Researcher: The target is a DUF2007 domain-containing protein, possibly just one domain of it, and the binder is a nanobody. The site spans helices and neighbouring loops.

Target: MTGDDVRVFRHPNALLVSHVHNVLASAGLVPTLRNMTLGGGAGELPPGECEPEVWVPAGHRLRAEALVEEALDGPAEPPPDWRCPACGEWLEGAFDACWQCNRERPR

Starting nanobody: QVQLQESGGGLVQPGGSLRLSCAASGDISRFVLKGWYRQSPGKQRELVATIFNNGNTEHVYSVKGRFTISRENAKNAWYLQMNSLKPEDTGVYYCHAIGRTESDSWGQGTQVTVSS

Predicted structure:
């Protein structure tokens, strides 16, 4: 390692922290997870446990902070709306599958 | 404080479909994570599906391909479309949400029964 890592996200819910990690990893920022606890699936921490965290190399801090905001609030330009090829339903860009017929977004 | 209320539960035959709705009393864009849990008889509450604000979804393996989570921000609601229902899907279904710094919000629950 050529520099210190910095924390860019912390939250008691492990599903949310894993989600943020995956967004940063997809962007190539080499994130690491700390304090991940696999309790219950609800994301609540047992008493005395440290909160899950996402860390990145310090050189990536500003890009990572911007992507954390996008992961939490959605992209500034959301994916385009699409039409389900099976039933013709128009869907908001945030949907990955048609809620009416369960067909996935075309690639 | 935003309140959550489930609807759409009921009795259905195996192989049937139901659509659950979660209605929120306020703007759901404040939640960074929205989802559904269920509690089957004699078991602990378990995650079913989650949707994040960037549109990514996750589903527990046992429902993948059969259940789909979705949302409508304009209606302050999110949904669980349940297809190909099996008796083991029987339980009380709860909607769930978390804000950036807020504690968990839970609905009251809606009963889903899959039986002949």
């Amino acid at each position: 390692m050529t520099g210190d890592d910095v924390r860019v996200f912390r939250h008691p819910n492990a599903l949310l922290v894993s989600h943020v990690h995956n967004v940063l990893a997809s962007a190539g920022l080499v994130p690491t997870l700390r304090n991940m606890t696999l309790g219950g699936g609800a994301g609540e921490l047992p008493p005395g446990e440290c909160e899950p965290e996402v860390w990145v190399p310090a050189g990536h801090r500003l890009r990572a902070e911007a992507l954390v905001e996008e992961a939490l609030d959605g992209p500034a330009e959301p994916p385009p709306d699409w039409r389900c090829p099976a039933c013709g339903e128009w869907l908001e860009g945030a949907f990955d599958a048609c809620w009416q017929c369960n067909r996935e977004r075309p690639r | 404080q935003v309140q959550l209320q489930e609807s759409g539960g009921g009795l259905v035959q195996p192989g049937g479909s139901l659509r659950l709705s979660c209605a929120a009393s306020g703007d759901i864009s404040r939640f960074v994570l929205k989802g559904w849990y269920r509690q089957s008889p004699g078991k602990q509450r378990e995650l079913v599906a989650t949707i994040f604000n960037n549109g990514n979804t996750e589903h527990v393996y046992s429902v993948k391909g059969r259940f789909t989570i979705s949302r409508e921000n304009a209606k302050n609601a999110w949904y669980l479309q349940m297809n190909s229902l099996k008796p083991e899907d029987t339980g009380v279904y709860y909607c769930h949400a978390i804000g950036r710094t807020e504690s968990d919000s839970w609905g009251q629950g809606t009963q889903v029964t899959v039986s002949s």

Modeller: Every structure and binding outcome here is computed, not measured. Numbering runs sequentially along each chain, not by an antibody scheme. Edited residues belong to the binder, and the partners they touch to the target.

Researcher: The first step makes Asn53Gly in CDR2, with Ile98Val and Asp104Glu in CDR3. Asn53 hydrogen-bonds to the target's Leu72 backbone and lies against Asp73, Ile98 touches Asn13, and Asp104 grazes Ala42. Gain or loss?

Modeller: A predicted gain, so all three carry forward. Gly53 only skims the target and Val98 keeps Asn13, while binder Asn54 gains a backbone hydrogen bond with Ala71. Removing a side chain may let CDR2 settle against the helix end.

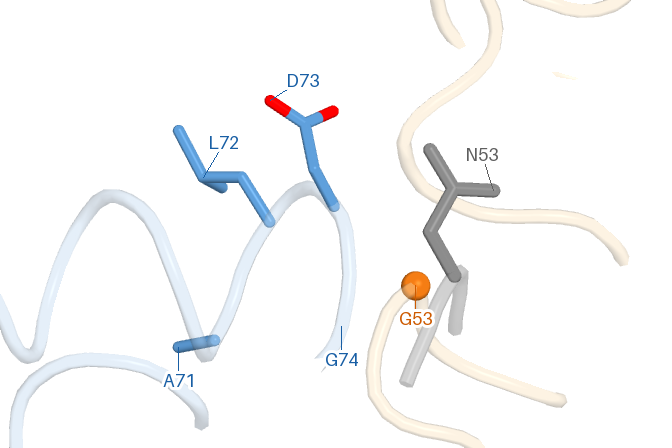
Asn53Gly beside target Ala71, Leu72, Asp73 and Gly74, with the old side chain gray, the new orange and the target blue. The close-ups each come from a single predicted structure, whose polar contacts are dashed; some don't hold up in repeat predictions, and the text doesn't count them.

Researcher: Next come Asn56Val, Gly99Arg and Glu102Gly. Asn56 brushes the target's His19, Gly99's backbone bonds to His11, and Glu102 rests on Pro12. Does binding differ?

Modeller: Yes, it is predicted to be stronger, and these edits stay. Val56 packs against His19, which binder Asn54 now hydrogen-bonds. Arg99 keeps the His11 bond and Gly102 adds another. These gains may outweigh binder Arg100's lost salt bridge to Asp73.

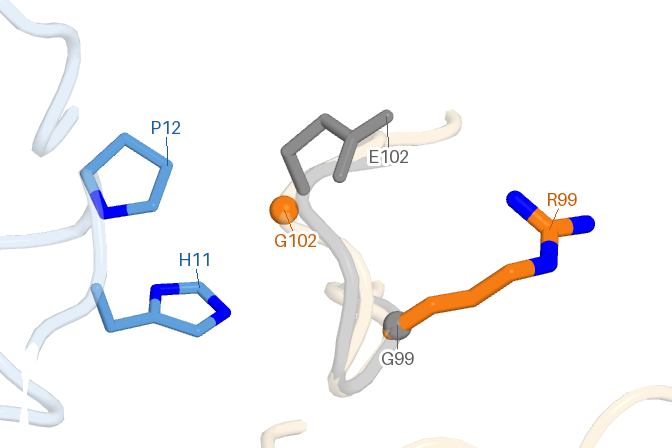
Glu102Gly and Gly99Arg near target His11 and Pro12.

Researcher: What is your verdict on Phe52Leu, Gly53Asp and Arg100Trp? Phe52 covers the target's Leu15, Leu16 and His19, and Gly53 skims Ala71 through Gly74. Arg100 touches Leu72, pairs with Glu69 and bonds through its backbone to His11.

Modeller: Very unfavourable: predicted binding falls sharply, with no reliable placement of the binder. Shrinking a hydrophobic contact and removing a charge pair could both hurt.

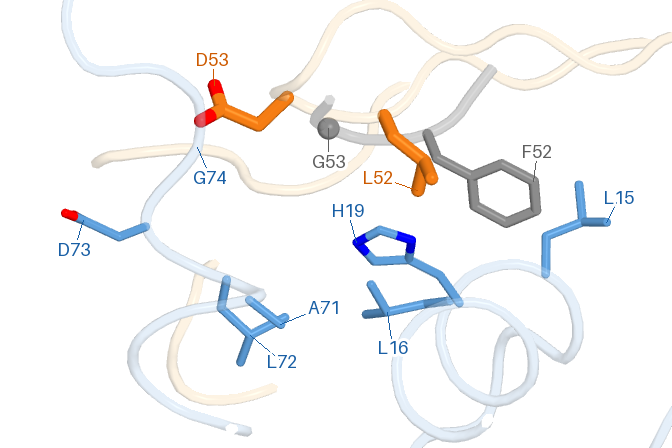
Phe52Leu and Gly53Asp with target Leu15, Leu16, His19 and Ala71 through Gly74.

Researcher: How would Gly53Asp, Gly55Leu and Val56Gln fare? The glycines lightly touch the target's Leu72 region and Asp96 respectively, and Val56 sits on His19.

Modeller: Likely far worse than the best design so far. Asp53 meets Leu72, Leu55 reaches Ala94 and Gln56 keeps His19. Despite these contacts, replacing two glycines may strain the loop, and Asp53 brings negative charge near the target's Asp73.

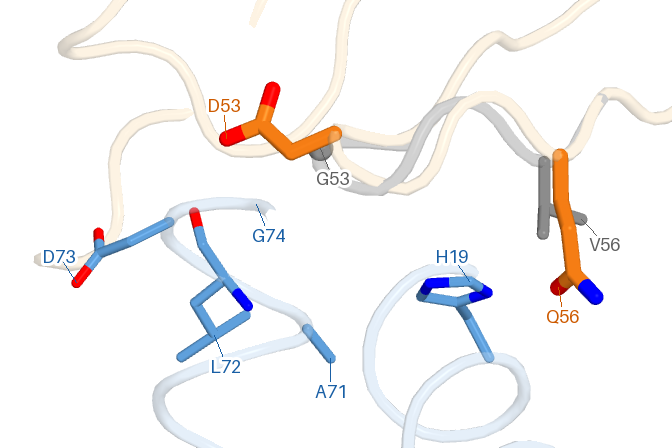
Gly53Asp and Val56Gln with target His19 and Ala71 through Gly74.

Researcher: Tell me whether Arg30Lys, Asn54Asp and Ser103Ala affect binding. Arg30, in CDR1, forms a salt bridge with the target's Asp73, Asn54 bonds to His19 and Ala71, and Ser103 has no steady partner.

Modeller: Predicted binding improves, making this the best design so far. Lys30 touches Asp73 without the bridge, Asp54 keeps both bonds, and Ala103 stays free. A carboxylate may suit histidine better, but the contacts don't explain the gain.

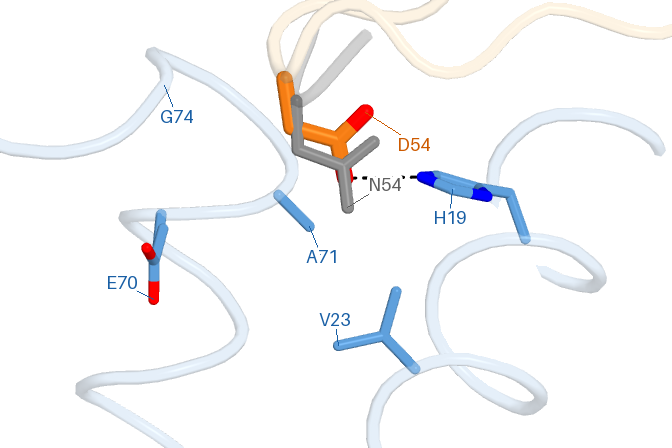
Asn54Asp among target His19, Val23, Glu70, Ala71 and Gly74.

Researcher: Are Val32Ser, Gly53Ile and His96Ser a gain or a loss? Val32 contacts the target's Leu16 and Leu72, Gly53 skims the helix end, and His96 grazes Asn13.

Modeller: A large predicted loss. Ser32 loses Leu72, Ser96 has no steady contact, and Ile53 presses on Leu72 and Asp73. Binder Asp54 loses its Ala71 bond, suggesting that bulk at 53 displaces the loop.

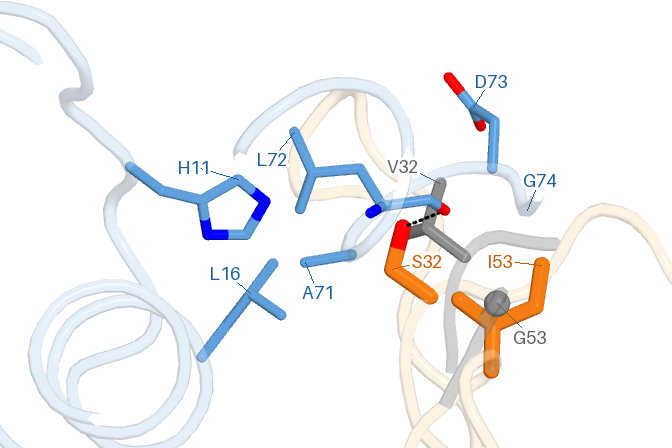
Gly53Ile and Val32Ser near target Leu16, Ala71, Leu72 and Asp73.

Researcher: Would Asp54Leu, Val98His and Thr101Asn change binding? Asp54 bonds to the target's His19 and Ala71, Val98 touches Asn13, and Thr101 brushes His11.

Modeller: Yes, it is expected to be much weaker, and no trustworthy complex emerges. Leucine's side chain cannot hydrogen-bond to His19, which may contribute.

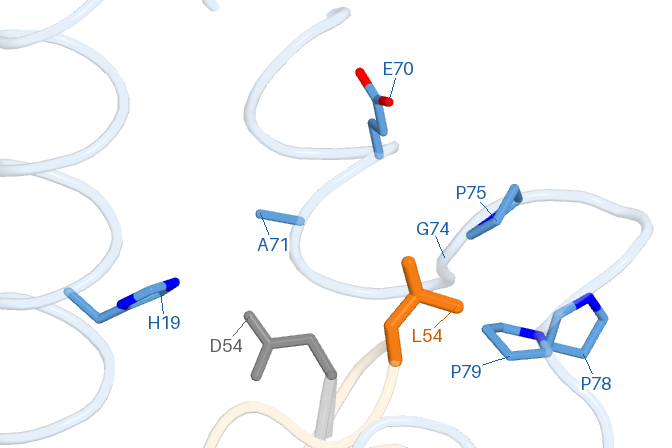
Asp54Leu near target His19, Glu70, Ala71 and Gly74.

Researcher: Your verdict on Thr50Phe, Asp54Gln and Arg99Ser? Thr50 grazes the target's Leu15, Asp54 holds His19 and Ala71, and Arg99's backbone bonds to His11.

Modeller: Strongly unfavourable in the prediction. Phe50 packs against Leu15 and Ser99 keeps the backbone bond, but Gln54 trades both its bonds for contact with Asp73 and Gly74. Glutamine may be too long here.

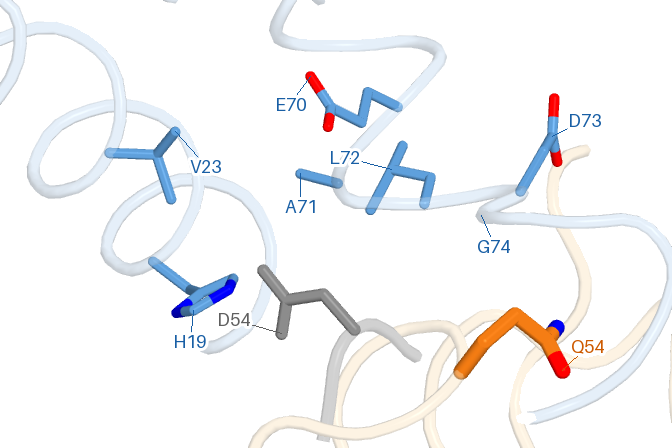
Asp54Gln near target His19, Ala71, Asp73 and Gly74.

Researcher: How would Gly53Asn, Asp54Asn and Arg99Ala fare? Gly53 lies lightly by the target's Leu72, Asp54 bonds to His19 and Ala71, and Arg99 to His11.

Modeller: Likely worse than the best design so far. Asn53 regains its Leu72 backbone bond and Ala99 keeps His11, but Asn54 loses the Ala71 bond. Asn54 makes that bond when beside glycine, so the side chain at 53 probably interferes.

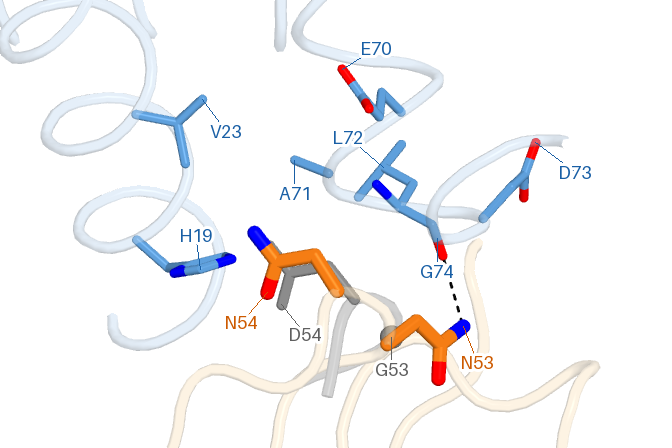
Asp54Asn and Gly53Asn with target His19, Ala71, Leu72 and Asp73.

Researcher: Tell me whether Val56Gly, Arg99Leu and Thr101Asp matter. Val56 rests on the target's His19, Arg99 bonds to His11, and Thr101 brushes His11.

Modeller: They seem to: modelled binding weakens. Leu99 and Asp101 preserve their contacts, while Gly56 lets go of His19. That lost packing is a plausible cause, though the charge changes could count too.

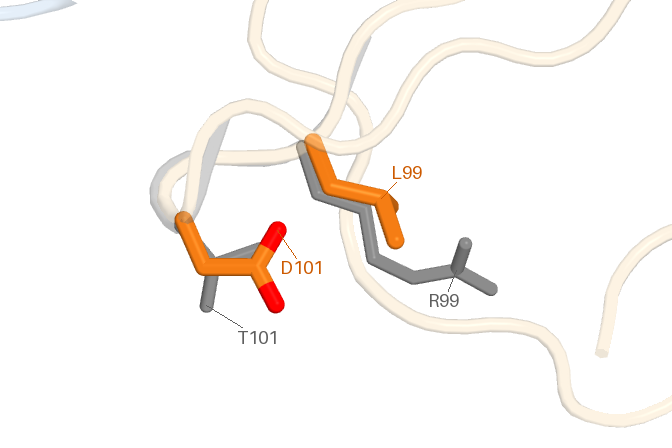
Arg99Leu and Thr101Asp, with no target residue close enough to draw.

Researcher: Gain or loss for Leu33Pro, Gly55Leu and Val98Ala? Leu33 meets the target's Leu15 and Leu16, Gly55 grazes Ala94, and Val98 touches Asn13.

Modeller: A heavy predicted loss, with no dependable pose. Proline removes a backbone hydrogen-bond donor and could distort the strand that carries this hydrophobic contact.

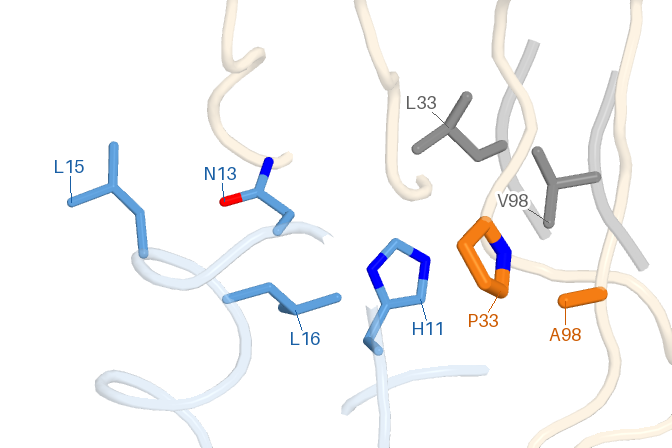
Leu33Pro and Val98Ala near target His11, Asn13, Leu15 and Leu16.

Researcher: Does binding differ with Asp54Asn, Gly55Leu and Arg100Asp? Asp54 holds the target's His19 and Ala71, Gly55 skims Ala94, and Arg100 contacts His11, Glu69 and Leu72.

Modeller: Yes, it is computed to be far weaker, and the placement is uncertain. Aspartate at 100 would face the acidic Glu69 and Asp73, probably turning attraction into repulsion.

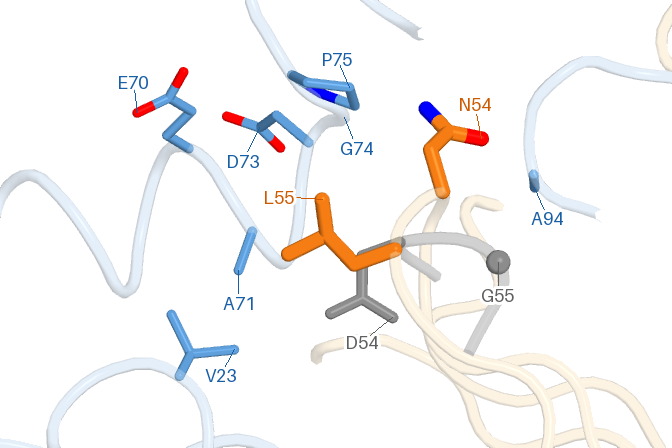
Asp54Asn and Gly55Leu near target Ala71, Gly74 and Ala94.

Researcher: What verdict for Leu33Pro, Asp54Ile and Gly102Ser? Leu33 sits on the target's Leu15 and Leu16, Asp54 bonds to His19 and Ala71, and Gly102 to His11.

Modeller: Very unfavourable: predicted binding drops steeply, without a credible pose. All three loops change at contact points, so no single edit can be blamed.

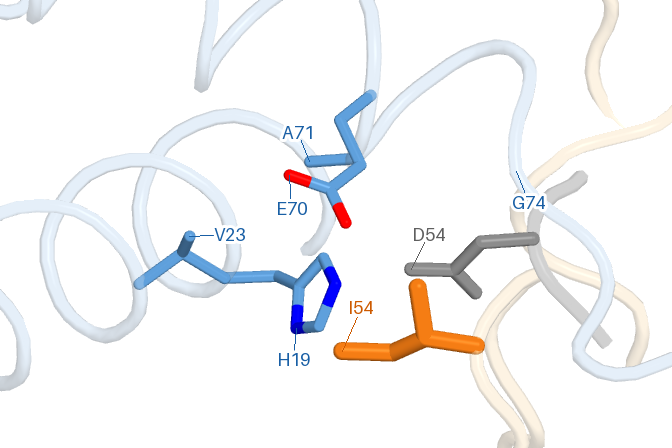
Asp54Ile near target His19, Val23, Glu70 and Ala71.

Researcher: How would Val32Arg, Leu33Ile and Arg99Met do? Val32 touches the target's Leu16 and Leu72, Leu33 touches Leu15 and Leu16, and Arg99 bonds to His11.

Modeller: Likely much worse. Arg32 keeps both leucines and bridges to Asp73, and Met99 retains His11. But Ile33 loses Leu15, and binder Arg100 leaves Leu72. The new charge pair apparently cannot repay the disturbed packing.

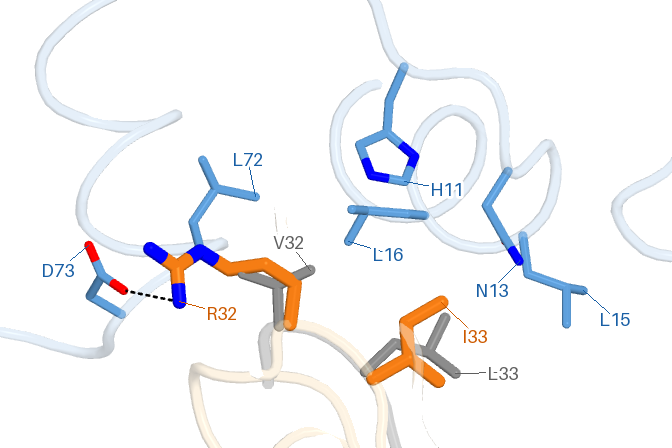
Val32Arg and Leu33Ile near target Leu15, Leu16, Leu72 and Asp73.

Researcher: Tell me whether Val32Phe, Val56Leu and Val98Glu affect binding. These valines touch the target's Leu16 and Leu72, His19, and Asn13, respectively.

Modeller: Predicted binding weakens greatly. Phe32 and Leu56 keep their partners and Glu98 bonds to His11, but the binder shifts, and its Arg99 and Arg100 lose their His11 bonds. The larger side chains may not fit the earlier pose.

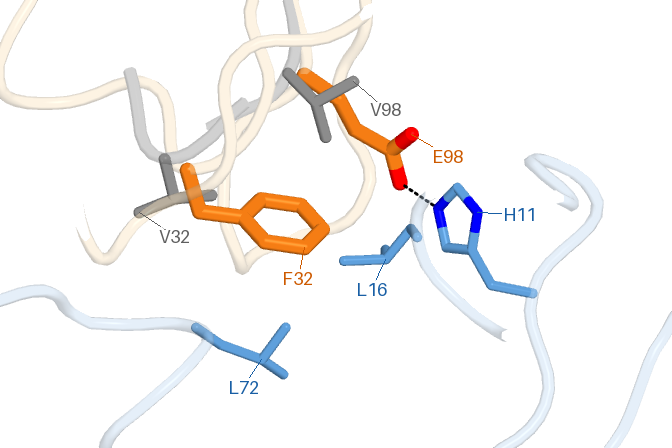
Val32Phe and Val98Glu with target His11, Leu16 and Leu72, the old binder laid onto the new pose.

Researcher: Are Val32Thr, Thr50Arg and Arg100Tyr a gain or a loss? Val32 contacts the target's Leu16 and Leu72, Thr50 grazes Leu15, and Arg100 meets His11, Glu69 and Leu72.

Modeller: A large predicted loss, with no convincing arrangement. Polar groups arrive beside the leucines while Glu69 loses its charged partner, and either could be costly.

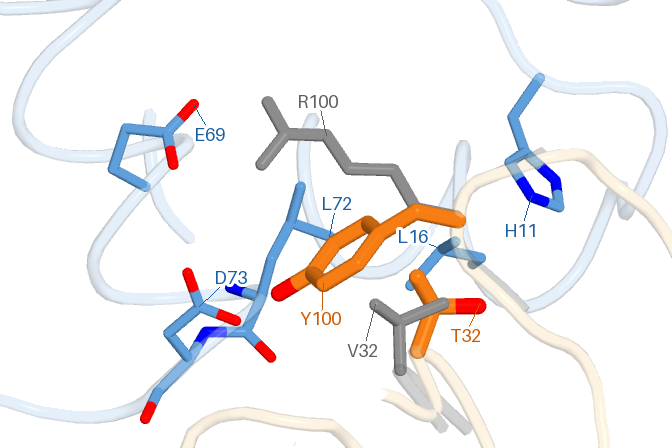
Arg100Tyr and Val32Thr laid onto the earlier design's pose, near target His11, Leu16, Glu69, Leu72 and Asp73.

Researcher: Would Thr50Trp, Asp54Phe and Arg100Lys alter binding? Thr50 brushes the target's Leu15, Asp54 bonds to His19 and Ala71, and Arg100 contacts His11, Glu69 and Leu72.

Modeller: Yes, it is expected to be far weaker. Trp50 meets Leu15, and Phe54 reaches Ala94 and several prolines but loses His19. Lys100 gives up Glu69 and Leu72 for Asp73. The added surface seems a poor substitute for those specific contacts.

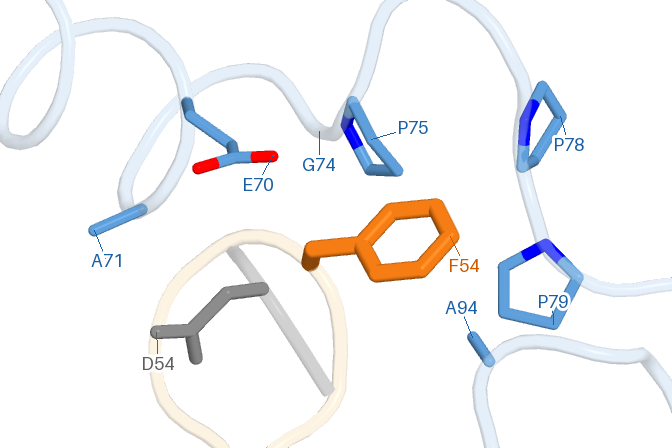
Asp54Phe among target Ala71, Gly74, Pro75, Pro78, Pro79 and Ala94.

Researcher: Your verdict on Asp54Leu, Val56Gln and Gly102Leu? Asp54 holds the target's His19 and Ala71, Val56 lies on His19, and Gly102 bonds to His11.

Modeller: Strongly unfavourable for predicted binding. Gln56 keeps His19, and Leu54 touches Glu70, Ala71 and Gly74 but makes neither bond. Leu102 only grazes His11. Lost hydrogen bonds in two loops probably explain the fall.

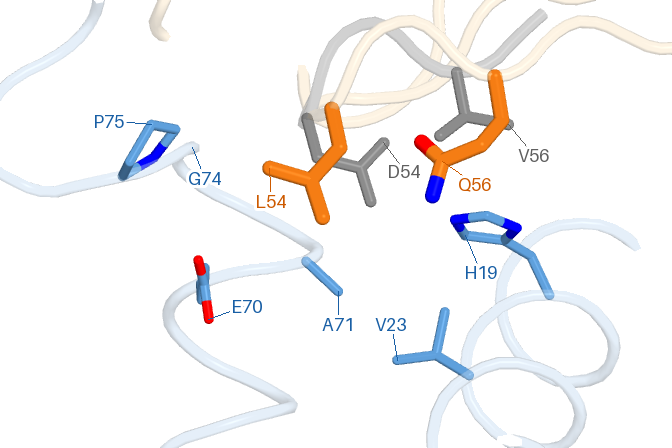
Asp54Leu and Val56Gln near target His19, Glu70, Ala71 and Gly74.

Researcher: How would Lys30Arg, Asp54Asn and Glu58Phe fare? Lys30 touches the target's Asp73, Asp54 bonds to His19 and Ala71, and Glu58 has no steady contact.

Modeller: Likely worse than the best design so far. Arg30 restores the salt bridge, Asn54 keeps both bonds and Phe58 finds no partner, while binder Leu47 loses Leu15. The result fits a preference for Lys30 or Asp54, but Glu58Phe confounds it.

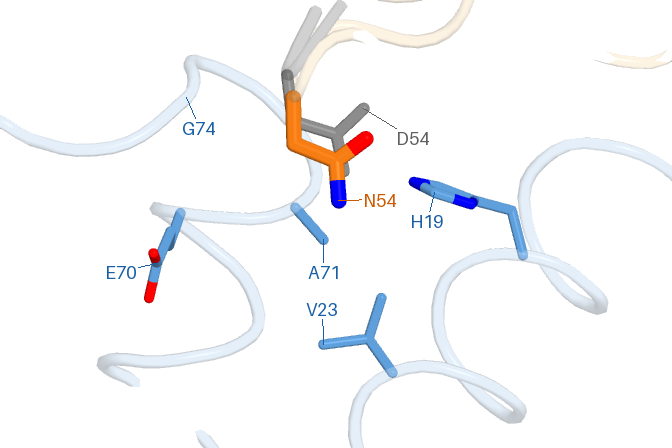
Asp54Asn beside target His19, Val23, Glu70, Ala71 and Gly74.

Researcher: Which design is best overall?

Modeller: The one from the fifth step, carrying the nine edits of steps one, two and five. It is predicted to bind far better than the start, with a confidently modelled interface.

Final nanobody: QVQLQESGGGLVQPGGSLRLSCAASGDISKFVLKGWYRQSPGKQRELVATIFGDGVTEHVYSVKGRFTISRENAKNAWYLQMNSLKPEDTGVYYCHAVRRTGAESWGQGTQVTVSS

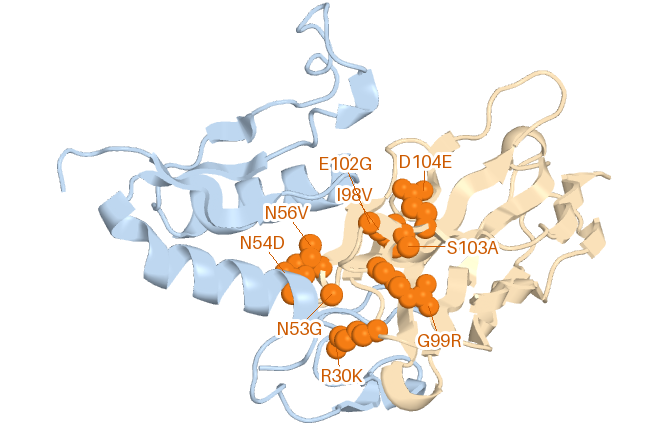
The final complex, target pale blue and binder pale orange, with side chains that differ from the start as orange spheres.

Researcher: What does this target want from a binder?

Modeller: Edits always come in groups, so individual preferences are inferences. The predictions favor hydrophobic cover for the target's Leu15, Leu16, His19 and Leu72, supplied by binder Val32, Leu33, Leu47, Phe52 and Val56. In CDR2, they favor glycines at 53 and 55 around a short polar residue, preferably Asp54, that bonds to the target's His19 and, through its backbone, Ala71.

In CDR3, they favor compact Val98 against the target's Asn13, Arg100 paired with Glu69, and backbone bonds to His11 from binder positions 99, 100 and 102. Position 99 keeps its bond with many side chains, whereas 102 seems best as glycine. Binder Lys30 touches the target's Asp73, and the unedited framework rests on Trp99 and bonds to Glu92.

The predictions argue against proline at binder position 33, bulk at 50, 53 or 55, long or hydrophobic side chains at 54, and replacing Val32 or Arg100. An extra salt bridge to the target's Asp73 is no sign of progress, since it appears in several designs predicted to bind more weakly.